# Fitting a Nanobody to the Bradyrhizobium Regulator SMI1

The target is the cell wall assembly regulator SMI1 from Bradyrhizobium, or possibly one domain of it. The binder is a nanobody, a single antibody domain that reaches its target mostly through three loops. Everything below about structure and binding is computed by structure prediction; none of it has been measured.

Target sequence: MVVFERTKSPLSELDIKRVENRLGIRLPHDLREHYLRHNGGIPHPQFFPKDGDAYEVRKFLPMNIEGRIGMTFEDAYVSMVDQTPEDPEGYIPFANDPSGDMFLYSVRPESFGNIMFISHEDYKDPDRYIVFLAPTLEQFINSLTELPEGL

Starting nanobody sequence: QVQLVESGGGLAKPGGSLRLSCVATGTIFSILAMGWYRQAPGKDRELVAEILGGGGIIYADSVKGRFTISRDDAKNAVYLQMSDLKSEDTAVYYCNILDLVSPRYLGNFPDYWGQGTRVTVSS

Folding the sequences together gives this model.
Amino acid sequence: MVVFERTKSPLSELDIKRVENRLGIRLPHDLREHYLRHNGGIPHPQFFPKDGDAYEVRKFLPMNIEGRIGMTFEDAYVSMVDQTPEDPEGYIPFANDPSGDMFLYSVRPESFGNIMFISHEDYKDPDRYIVFLAPTLEQFINSLTELPEGL
Amino acid sequence: QVQLVESGGGLAKPGGSLRLSCVATGTIFSILAMGWYRQAPGKDRELVAEILGGGGIIYADSVKGRFTISRDDAKNAVYLQMSDLKSEDTAVYYCNILDLVSPRYLGNFPDYWGQGTRVTVSS
């Protein structure tokens, strides 16, 4: 069972709609339902195992936060769109790792709903550099583990 | 215009099976997701099952292991095989399709709903 610690102020349906309008997007159903339950937060356990390695989730990005307290969902989305010259609206960042690299929700038709990972340095051509992690957000979260021994 | 026609509902006994079908007609650009929702009397509409464009499948916890969703892209159809039916499955079942209507603004996801098909489970 994954638990989220240090979540931010709970979001209402209206809060999420305001974020969607500000960004010009609509959250997919499962991502929206997740944020209704958890605004940001640090998952425990926090490592996604893949191919003998592990991707650490530092935190889910909170929405609708006033003040300057780390990376928000809105900041991450705008930053990726600004740095992606072609078809910039195909991926929604929702979590980061300790290096500031991003976990993405794909809204591309052919990969809709898939969870991906990308280095923030590769936003110029995300379709080339994304790494597939899981077919759904639920499977991504349910696959989180403690850090494997020896890593 | 997109029209969704559900069928396959009806009366079943506990432990029985039903198969729901939904066929979409009209101008469809790119289906992002197809699924089933249900609404019991006096309750909010809830997700039952959904197939995402990337191949992922989501089930509500209450139906996992009993219901199976599938699609037929040639017919623009989505199906729900319901097995081991329980009285709490009694509801109107609605088909939903999320369609991409504008390639330039991939965040614009209009959805379409069917009229619903009633499922009643009683002994």

Residues are numbered sequentially along each chain, not by an antibody scheme.

In the starting model, the nanobody sits over a patch built largely from target loops. The centre is greasy: binder L32 (first loop) lies against target P109 and F112, L52 (second loop) covers F112 and G113, and L98 (third loop) also meets F112. Binder G54 joins its backbone to that of F112 by a hydrogen bond. On one side, third-loop F109 rests on target R26, V107 and F112, and its backbone bonds to R26, while the backbone of G107 pairs with that of R26. On the other side, I58 lies on target D30. Framework residue L47 covers H29, and K64 forms a salt bridge with E138, although binder D61 brings a second negative charge near that same glutamate.

Each trial changes one or more binder residues in the template, the best design so far. A replacement is kept only if the prediction improves.

## G54L

G54 sits in the second loop, where its backbone and that of target F112 share a hydrogen bond. Leucine adds a greasy side chain to a residue that had none. Is G54L predicted to leave the nanobody binding better or worse than the template?

Far worse, by prediction. The model no longer settles on a trustworthy placement, so no new contacts can be read. A likely reason is bulk: a side chain here may keep the loop from sitting close to F112. The template stays as it was.

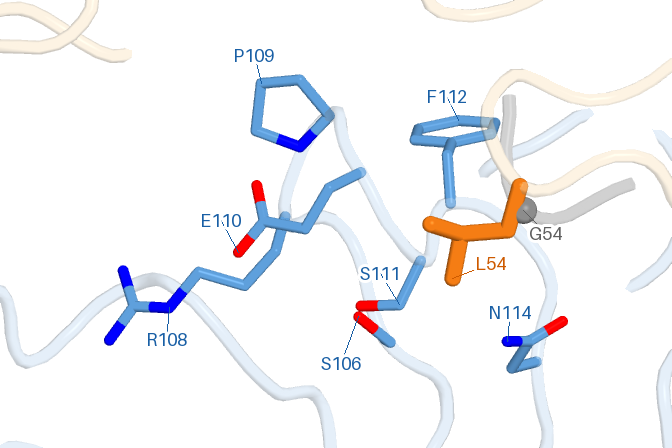
G54L laid onto the earlier design's pose, with the old side chain in gray, the new one in orange and target residues including P109, E110 and F112 in blue. Only one of the repeated predictions is pictured each time, with dashes for its possible hydrogen bonds; the text counts only contacts that most of the models share.

## L52Y + I58K + F109T

Three greasy contacts change together. L52 covers target F112 and G113, I58 lies on D30, and F109 rests on R26, V107 and F112 while its backbone bonds to R26. Where would this variant stand relative to the template in predicted binding?

Far behind it. No dependable pose emerges, and the three replacements cannot be separated. The charge of K58 should suit the acidic D30, so a likelier source of trouble is F109T, which trades a broad aromatic ring for a small polar side chain. The template is unchanged.

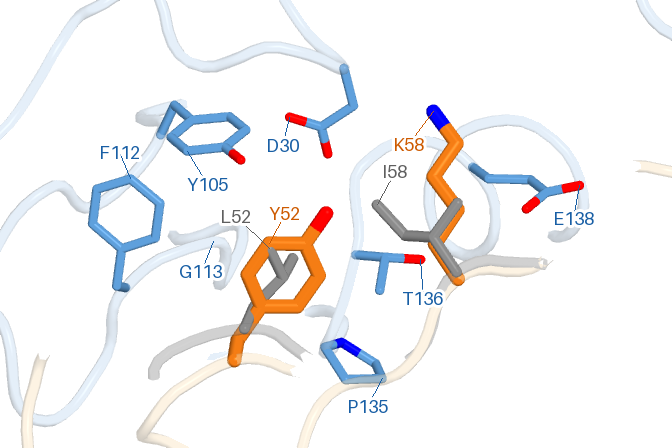
L52Y and I58K laid onto the earlier design's pose, near target residues D30, F112, G113 and T136.

## L32F + G54H + G107E

L32 lies against target P109 and F112. G54 and G107 both work through their backbones, the first with F112 and the second with R26. Would putting phenylalanine, histidine and glutamate at these positions disrupt predicted binding?

Yes, severely. The model offers no placement to rely on. Histidine, like the leucine tried earlier, puts bulk at position 54, which may be enough to unseat the loop, but the other two replacements could share the blame. None of them is carried forward.

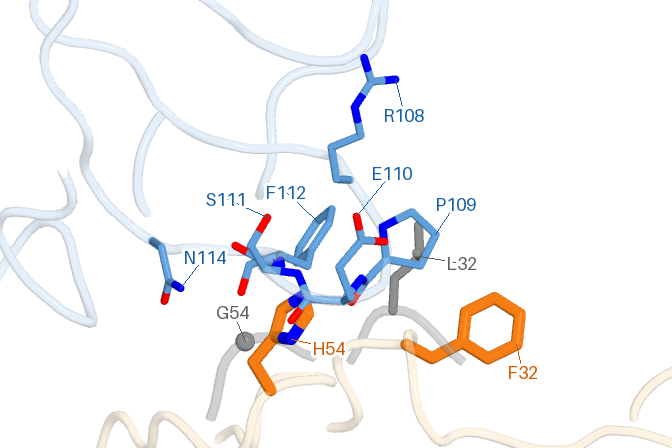
L32F and G54H laid onto the earlier design's pose, near target residues P109, E110 and F112.

## G54S

This trial returns to G54 alone, with its backbone link to target F112. Serine is among the smallest side chains available, and it is polar rather than greasy. Does G54S bind better or worse than the template, as far as the model can tell?

Much worse, it predicts. Again there is no reliable pose from which to read contacts. Since a greasy and a small polar side chain both fail here as single replacements, the inference is that this spot has little room for any side chain. Glycine stays.

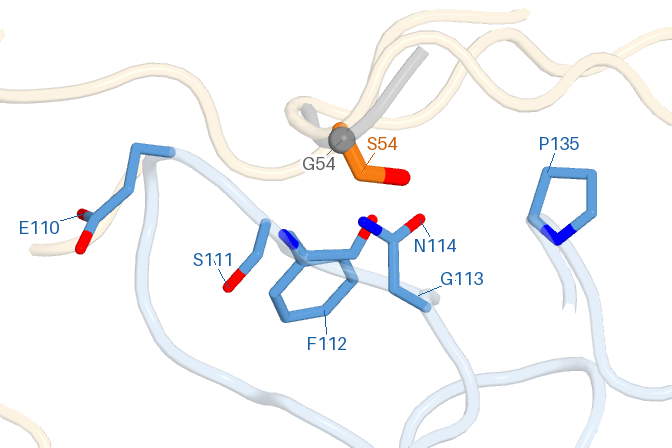
G54S laid onto the earlier design's pose, near target residues S111, F112 and G113.

## L98M

L98, in the third loop, lies against target F112. Methionine is also greasy, but longer and unbranched. Where does the L98M variant stand in predicted binding?

Ahead of the template, by a plain margin. M98 becomes part of the template from here on. Its contacts are lighter than might be expected, just a slight touch on target H29 and F112, so they do not account for the gain.

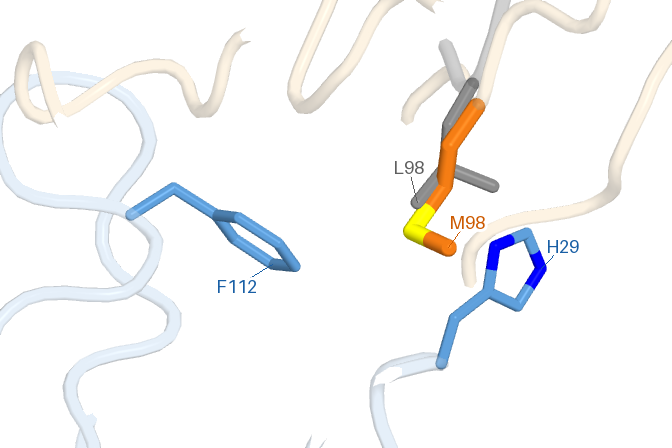
L98M beside target residues H29 and F112.

## L32M + F109L + D111Q

In the template that now carries M98, L32 still lies on target P109 and F112, and F109 on R26 and F112, with its backbone bonded to R26. Third-loop D111 forms a salt bridge with the same R26. Would these three replacements disrupt binding?

Yes, the prediction is a large loss, with no settled pose. Glutamine has no charge, so D111Q cannot keep the salt bridge with R26, which may contribute. F109L also removes an aromatic ring, and the trial cannot say which change matters most. The template stands.

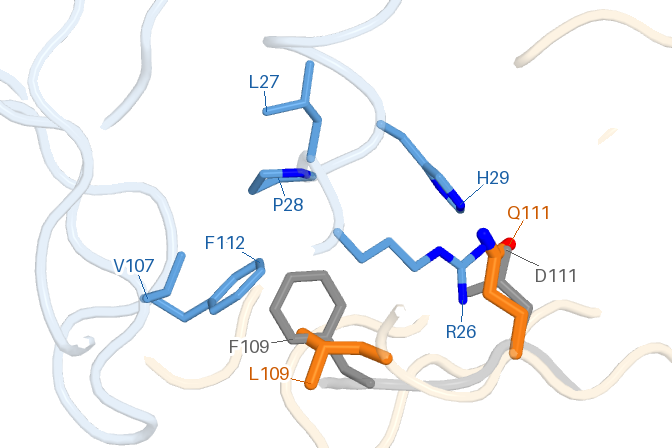
F109L and D111Q laid onto the earlier design's pose, near target residues R26, H29 and F112.

## G53R + L106V + F109V

G53, in the second loop, makes only slight contact with target P109, E110 and F112. L106, in the third loop, rests on E89, and F109 holds its place at R26 and F112. Is this triple variant predicted to bind better or worse than the template?

Far worse. The model finds no placement it can stand behind. Valine at 109 is greasy but lacks the ring, as leucine did, so an aromatic side chain may be what this position needs. The other two replacements remain possible culprits, and all three are dropped.

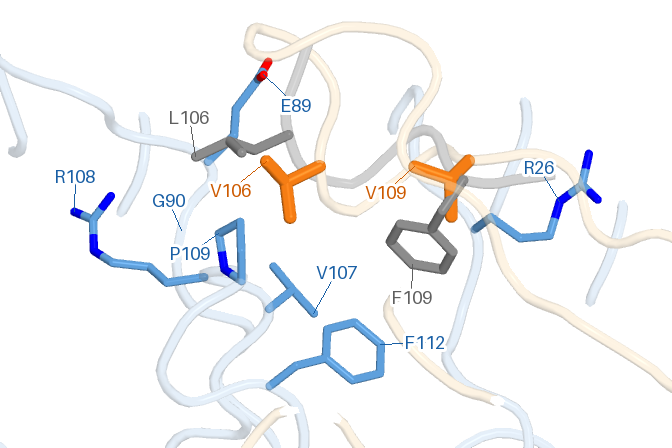
L106V and F109V near target residues R26, E89, V107 and F112.

## L106Y

Here L106 changes alone. It rests on target E89, and tyrosine would give it a larger, aromatic side chain with a polar end. Where does L106Y stand against the template?

Level with it, in the model's estimate. Y106 still lies against E89, and binder I58 picks up a contact with target T136. Keeping the original contact may be why little is lost. A tie does not displace the template, so L106 stays for now.

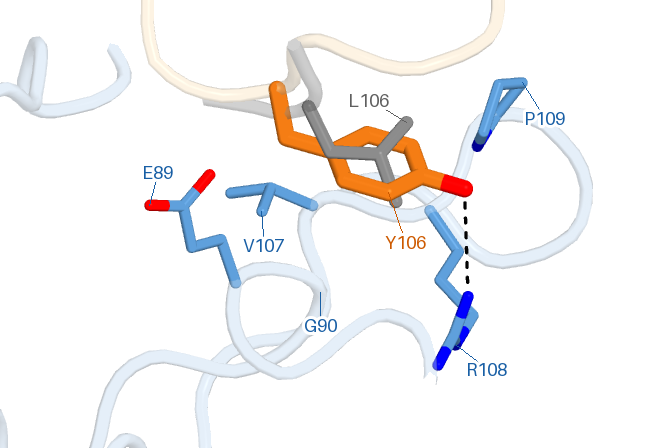
L106Y near target residues E89, V107 and R108.

## L52T + G53E + P110V

L52 covers target F112 and G113, G53 lightly meets P109, E110 and F112, and third-loop P110 just reaches R26. Would threonine, glutamate and valine at these positions disrupt binding?

Yes, and the predicted loss is large, with no dependable pose left. Threonine is smaller and more polar than leucine, so it probably covers F112 less well, though the three replacements are not tested apart. The template keeps all three original residues.

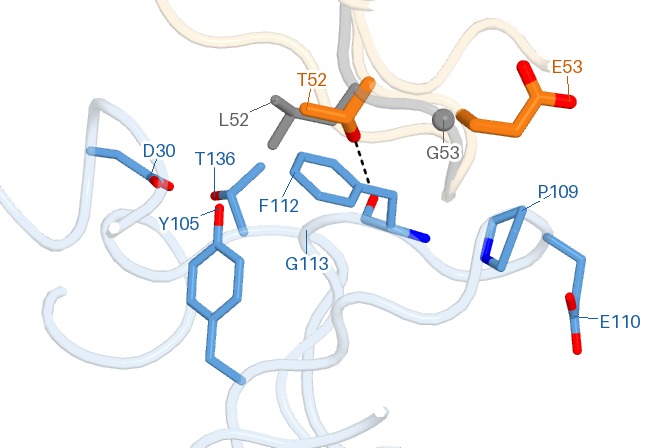
L52T and G53E near target residues P109, E110, F112 and G113.

## L32P + L106I + F109N

L32 faces target P109 and F112, L106 rests on E89, and F109 meets R26 and F112 while its backbone bonds to R26. Proline, isoleucine and asparagine take their places. Does the model expect better or worse binding?

Much worse, with no pose worth reading. Asparagine is polar and has no ring, so F109N probably gives up the greasy contact with F112. L32P may also do harm, and the combination leaves the shares unknown. Nothing is carried forward.

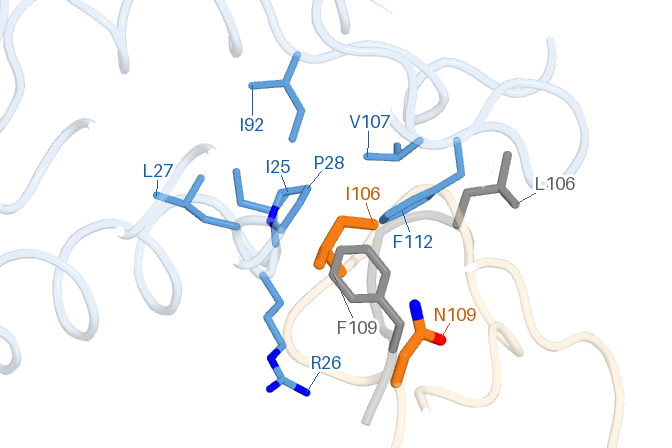
L106I and F109N laid onto the earlier design's pose, near target residues R26, V107 and F112.

## I58Q

I58 lies on target D30 from the second loop. Glutamine is similar in length but polar and uncharged. Where does I58Q stand in predicted binding?

Behind the template, plainly but not drastically. The pose survives, and Q58 touches both D30 and T136. That is more contact than isoleucine had, so the contacts do not explain the drop. I58 remains.

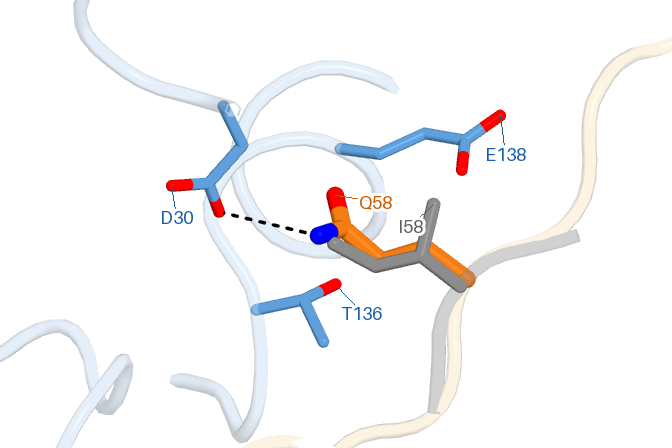
I58Q near target residues D30, T136 and E138.

## L52W + G56D

L52 covers target F112 and G113, while G56, in the same loop, makes slight contact with P135 and T136. Would a tryptophan and an aspartate here disrupt binding?

Yes, the model predicts a large loss and gives no trustworthy pose. Tryptophan is much bulkier than leucine and may not fit over F112, but G56D adds both size and charge and cannot be cleared. The template is unchanged.

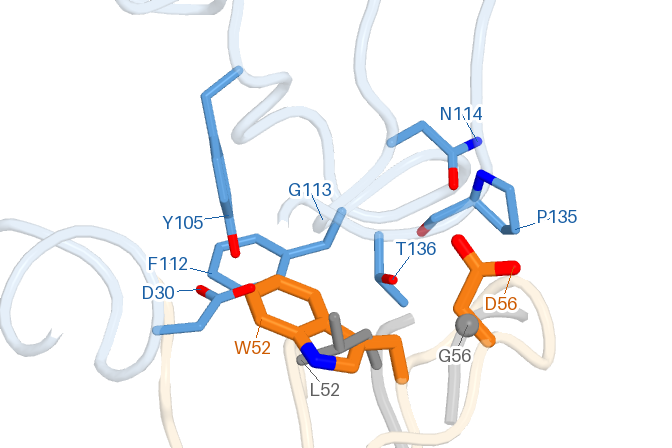
L52W and G56D laid onto the earlier design's pose, near target residues F112, G113, P135 and T136.

## M98L + D99E

This trial takes position 98 back to the starting leucine and lengthens its neighbour. M98 lightly touches target H29 and F112, and D99 has no steady contact with the target. Is the pair predicted to bind better or worse than the template?

Neither; predicted binding looks about equal. L98 lies on F112 again, and E99, which keeps the negative charge, still has no steady partner. The tie suggests that methionine's edge at 98 is not firmly fixed, though D99E could be masking a small loss. M98 stays.

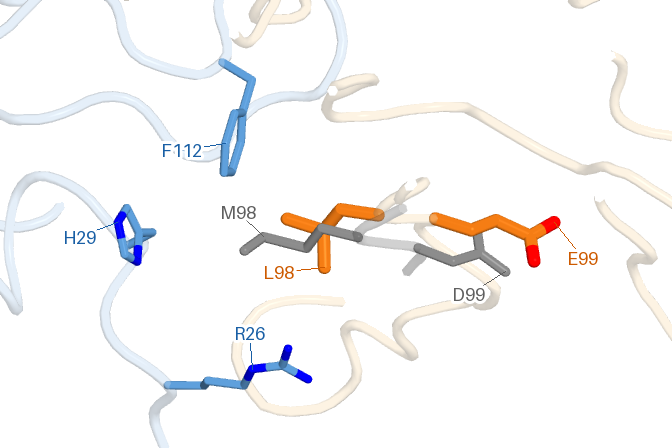
M98L and D99E near target residues R26, H29 and F112.

## G54P

Position 54 is tried once more on its own. The glycine's backbone bonds to that of target F112, and proline is a compact but rigid replacement. Where would G54P stand?

Far behind the template, by prediction, with no settled pose. Proline's ring adds bulk and stiffness, which agrees with the idea that this spot wants the bare backbone of glycine. G54 stays.

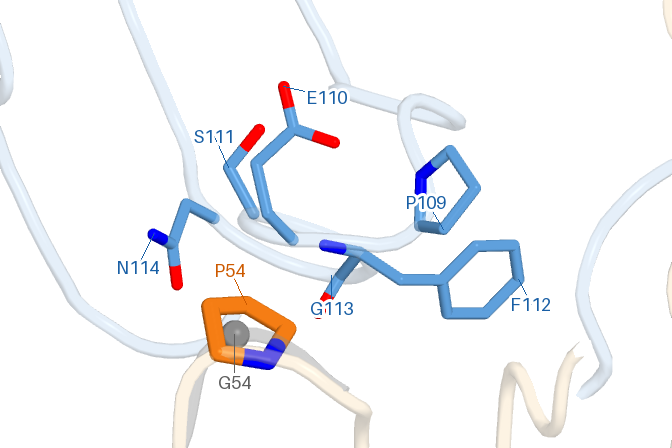
G54P laid onto the earlier design's pose, near target residues E110, S111, F112 and G113.

## G53Y + G54L

Two neighbouring glycines change. G53 lightly meets target P109, E110 and F112, and G54 makes its backbone bond with F112. Would a tyrosine followed by a leucine disrupt binding?

Yes, heavily, according to the model, which gives no reliable placement. G54L already caused a loss of this kind by itself, so it is probably enough to explain the result, and the effect of Y53 stays hidden. Both glycines are kept.

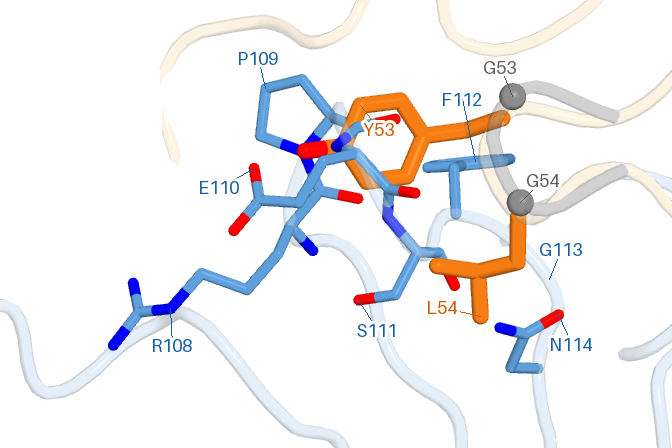
G53Y and G54L laid onto the earlier design's pose, near target residues P109, E110 and F112.

## I58N + L106Y

I58 lies on target D30 and L106 on E89. Asparagine is shorter than the glutamine tried at 58, and tyrosine at 106 has already been seen alone. Does the model favour this pair over the template?

It does, by a plain margin, and both replacements are carried forward. N58 now forms a hydrogen bond with D30 and also touches T136, while Y106 stays on E89. Because L106Y alone made little difference, N58 and its new bond are the likelier source of the gain, unless the two work together. One feature looks unhelpful: binder E50 now lies near D30, and both are negative.

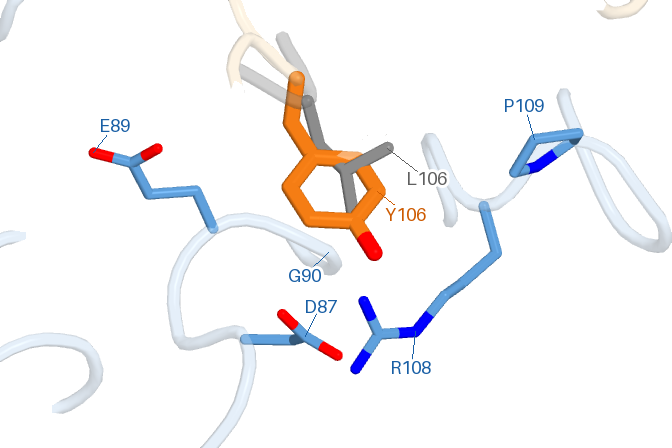
L106Y near target residues D87, E89, G90 and R108.

## G53S + D111E

G53 makes slight contact with target P109, E110 and F112, and D111 holds a salt bridge with R26. Serine adds a small polar group, and glutamate keeps the charge on a longer side chain. Where does this variant stand in predicted binding?

Behind the template, by a plain but not drastic margin. S53 bonds to the backbone of P109, and E111 keeps the salt bridge while also lying against R26. These contacts look favourable, so they do not explain the decline. Neither replacement is kept.

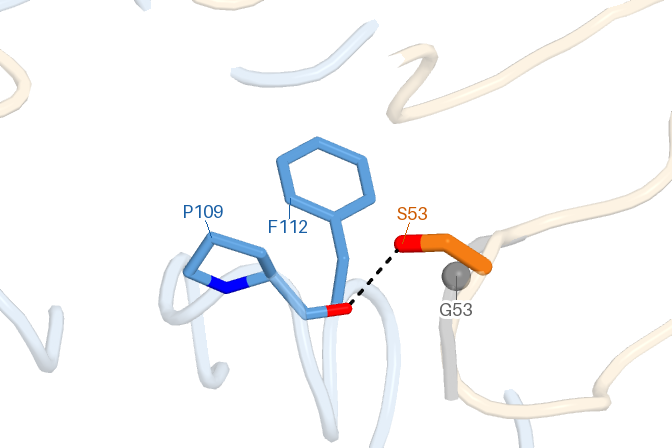
G53S near target residues P109 and F112.

## F29N + G53S + Y105Q

Serine returns at 53, where glycine has only light contact with target P109, E110 and F112. F29 in the first loop and Y105 in the third have no steady target contact. Would this set disrupt binding?

No; the model predicts a plain improvement, and all three replacements join the template. S53 again bonds to the backbone of P109, while N29 and Q105 still touch nothing steadily. Elsewhere, M98 settles on H29, R104 lies on D87, and Y106 gains a hydrogen bond with D87, at the cost of L52's contact with G113. The serine's bond may help, but the three replacements are never tested apart.

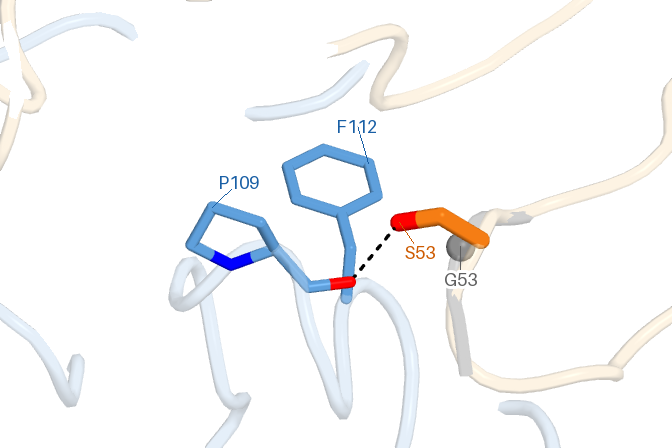
G53S near target residues P109 and F112.

## The resulting design

The best design is this latest template, which differs from the start by F29N, G53S, I58N, L98M, Y105Q and L106Y. It is predicted to bind far better than the starting nanobody, with a confident modelled interface.

Final nanobody sequence: QVQLVESGGGLAKPGGSLRLSCVATGTINSILAMGWYRQAPGKDRELVAEILSGGGINYADSVKGRFTISRDDAKNAVYLQMSDLKSEDTAVYYCNIMDLVSPRQYGNFPDYWGQGTRVTVSS

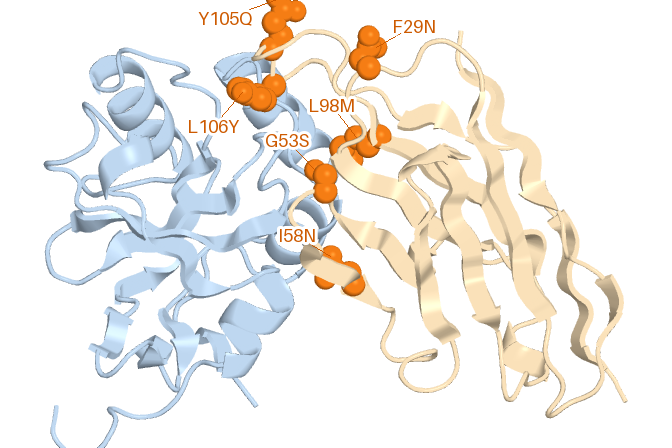
The whole final complex, with the target in pale blue, the binder in pale orange and the side chains that differ from the start shown as orange spheres.

## What this target wants from a binder

The predictions favor a greasy centre over target P109 and F112, supplied by binder L32, L52 and M98. Every replacement tried at L32 and L52 coincides with a large predicted loss, though always alongside other changes, so keeping these leucines is prudent rather than proven. At 98, methionine is favored over leucine, with some doubt.

The clearest lesson is G54. Leucine, serine and proline each fail there alone, so the predictions favor glycine, with no side chain at all. Next door, position 53 appears to accept a small serine that can bond to the backbone of P109. Serine appears in one losing and one winning combination, while arginine, glutamate and tyrosine appear only in badly losing ones.

Around the edge, polarity and charge matter more. Facing D30, asparagine at 58 looks better than isoleucine, but glutamine looks worse, so being polar is not enough. Near R26, the predictions favor an aromatic F109 and a negative D111: threonine, leucine, valine and asparagine at 109 all accompany large losses, and neither glutamine nor glutamate at 111 appears in a winning design. Facing D87 and E89, tyrosine at 106 is at least tolerated, and the positive R104 suits the acidic D87. K64 does the same for E138.

What the predictions advise against is bulk at G54, loss of the ring at F109, and further negative charge near D30 or E138, where binder E50 and D61 already sit close to like charges.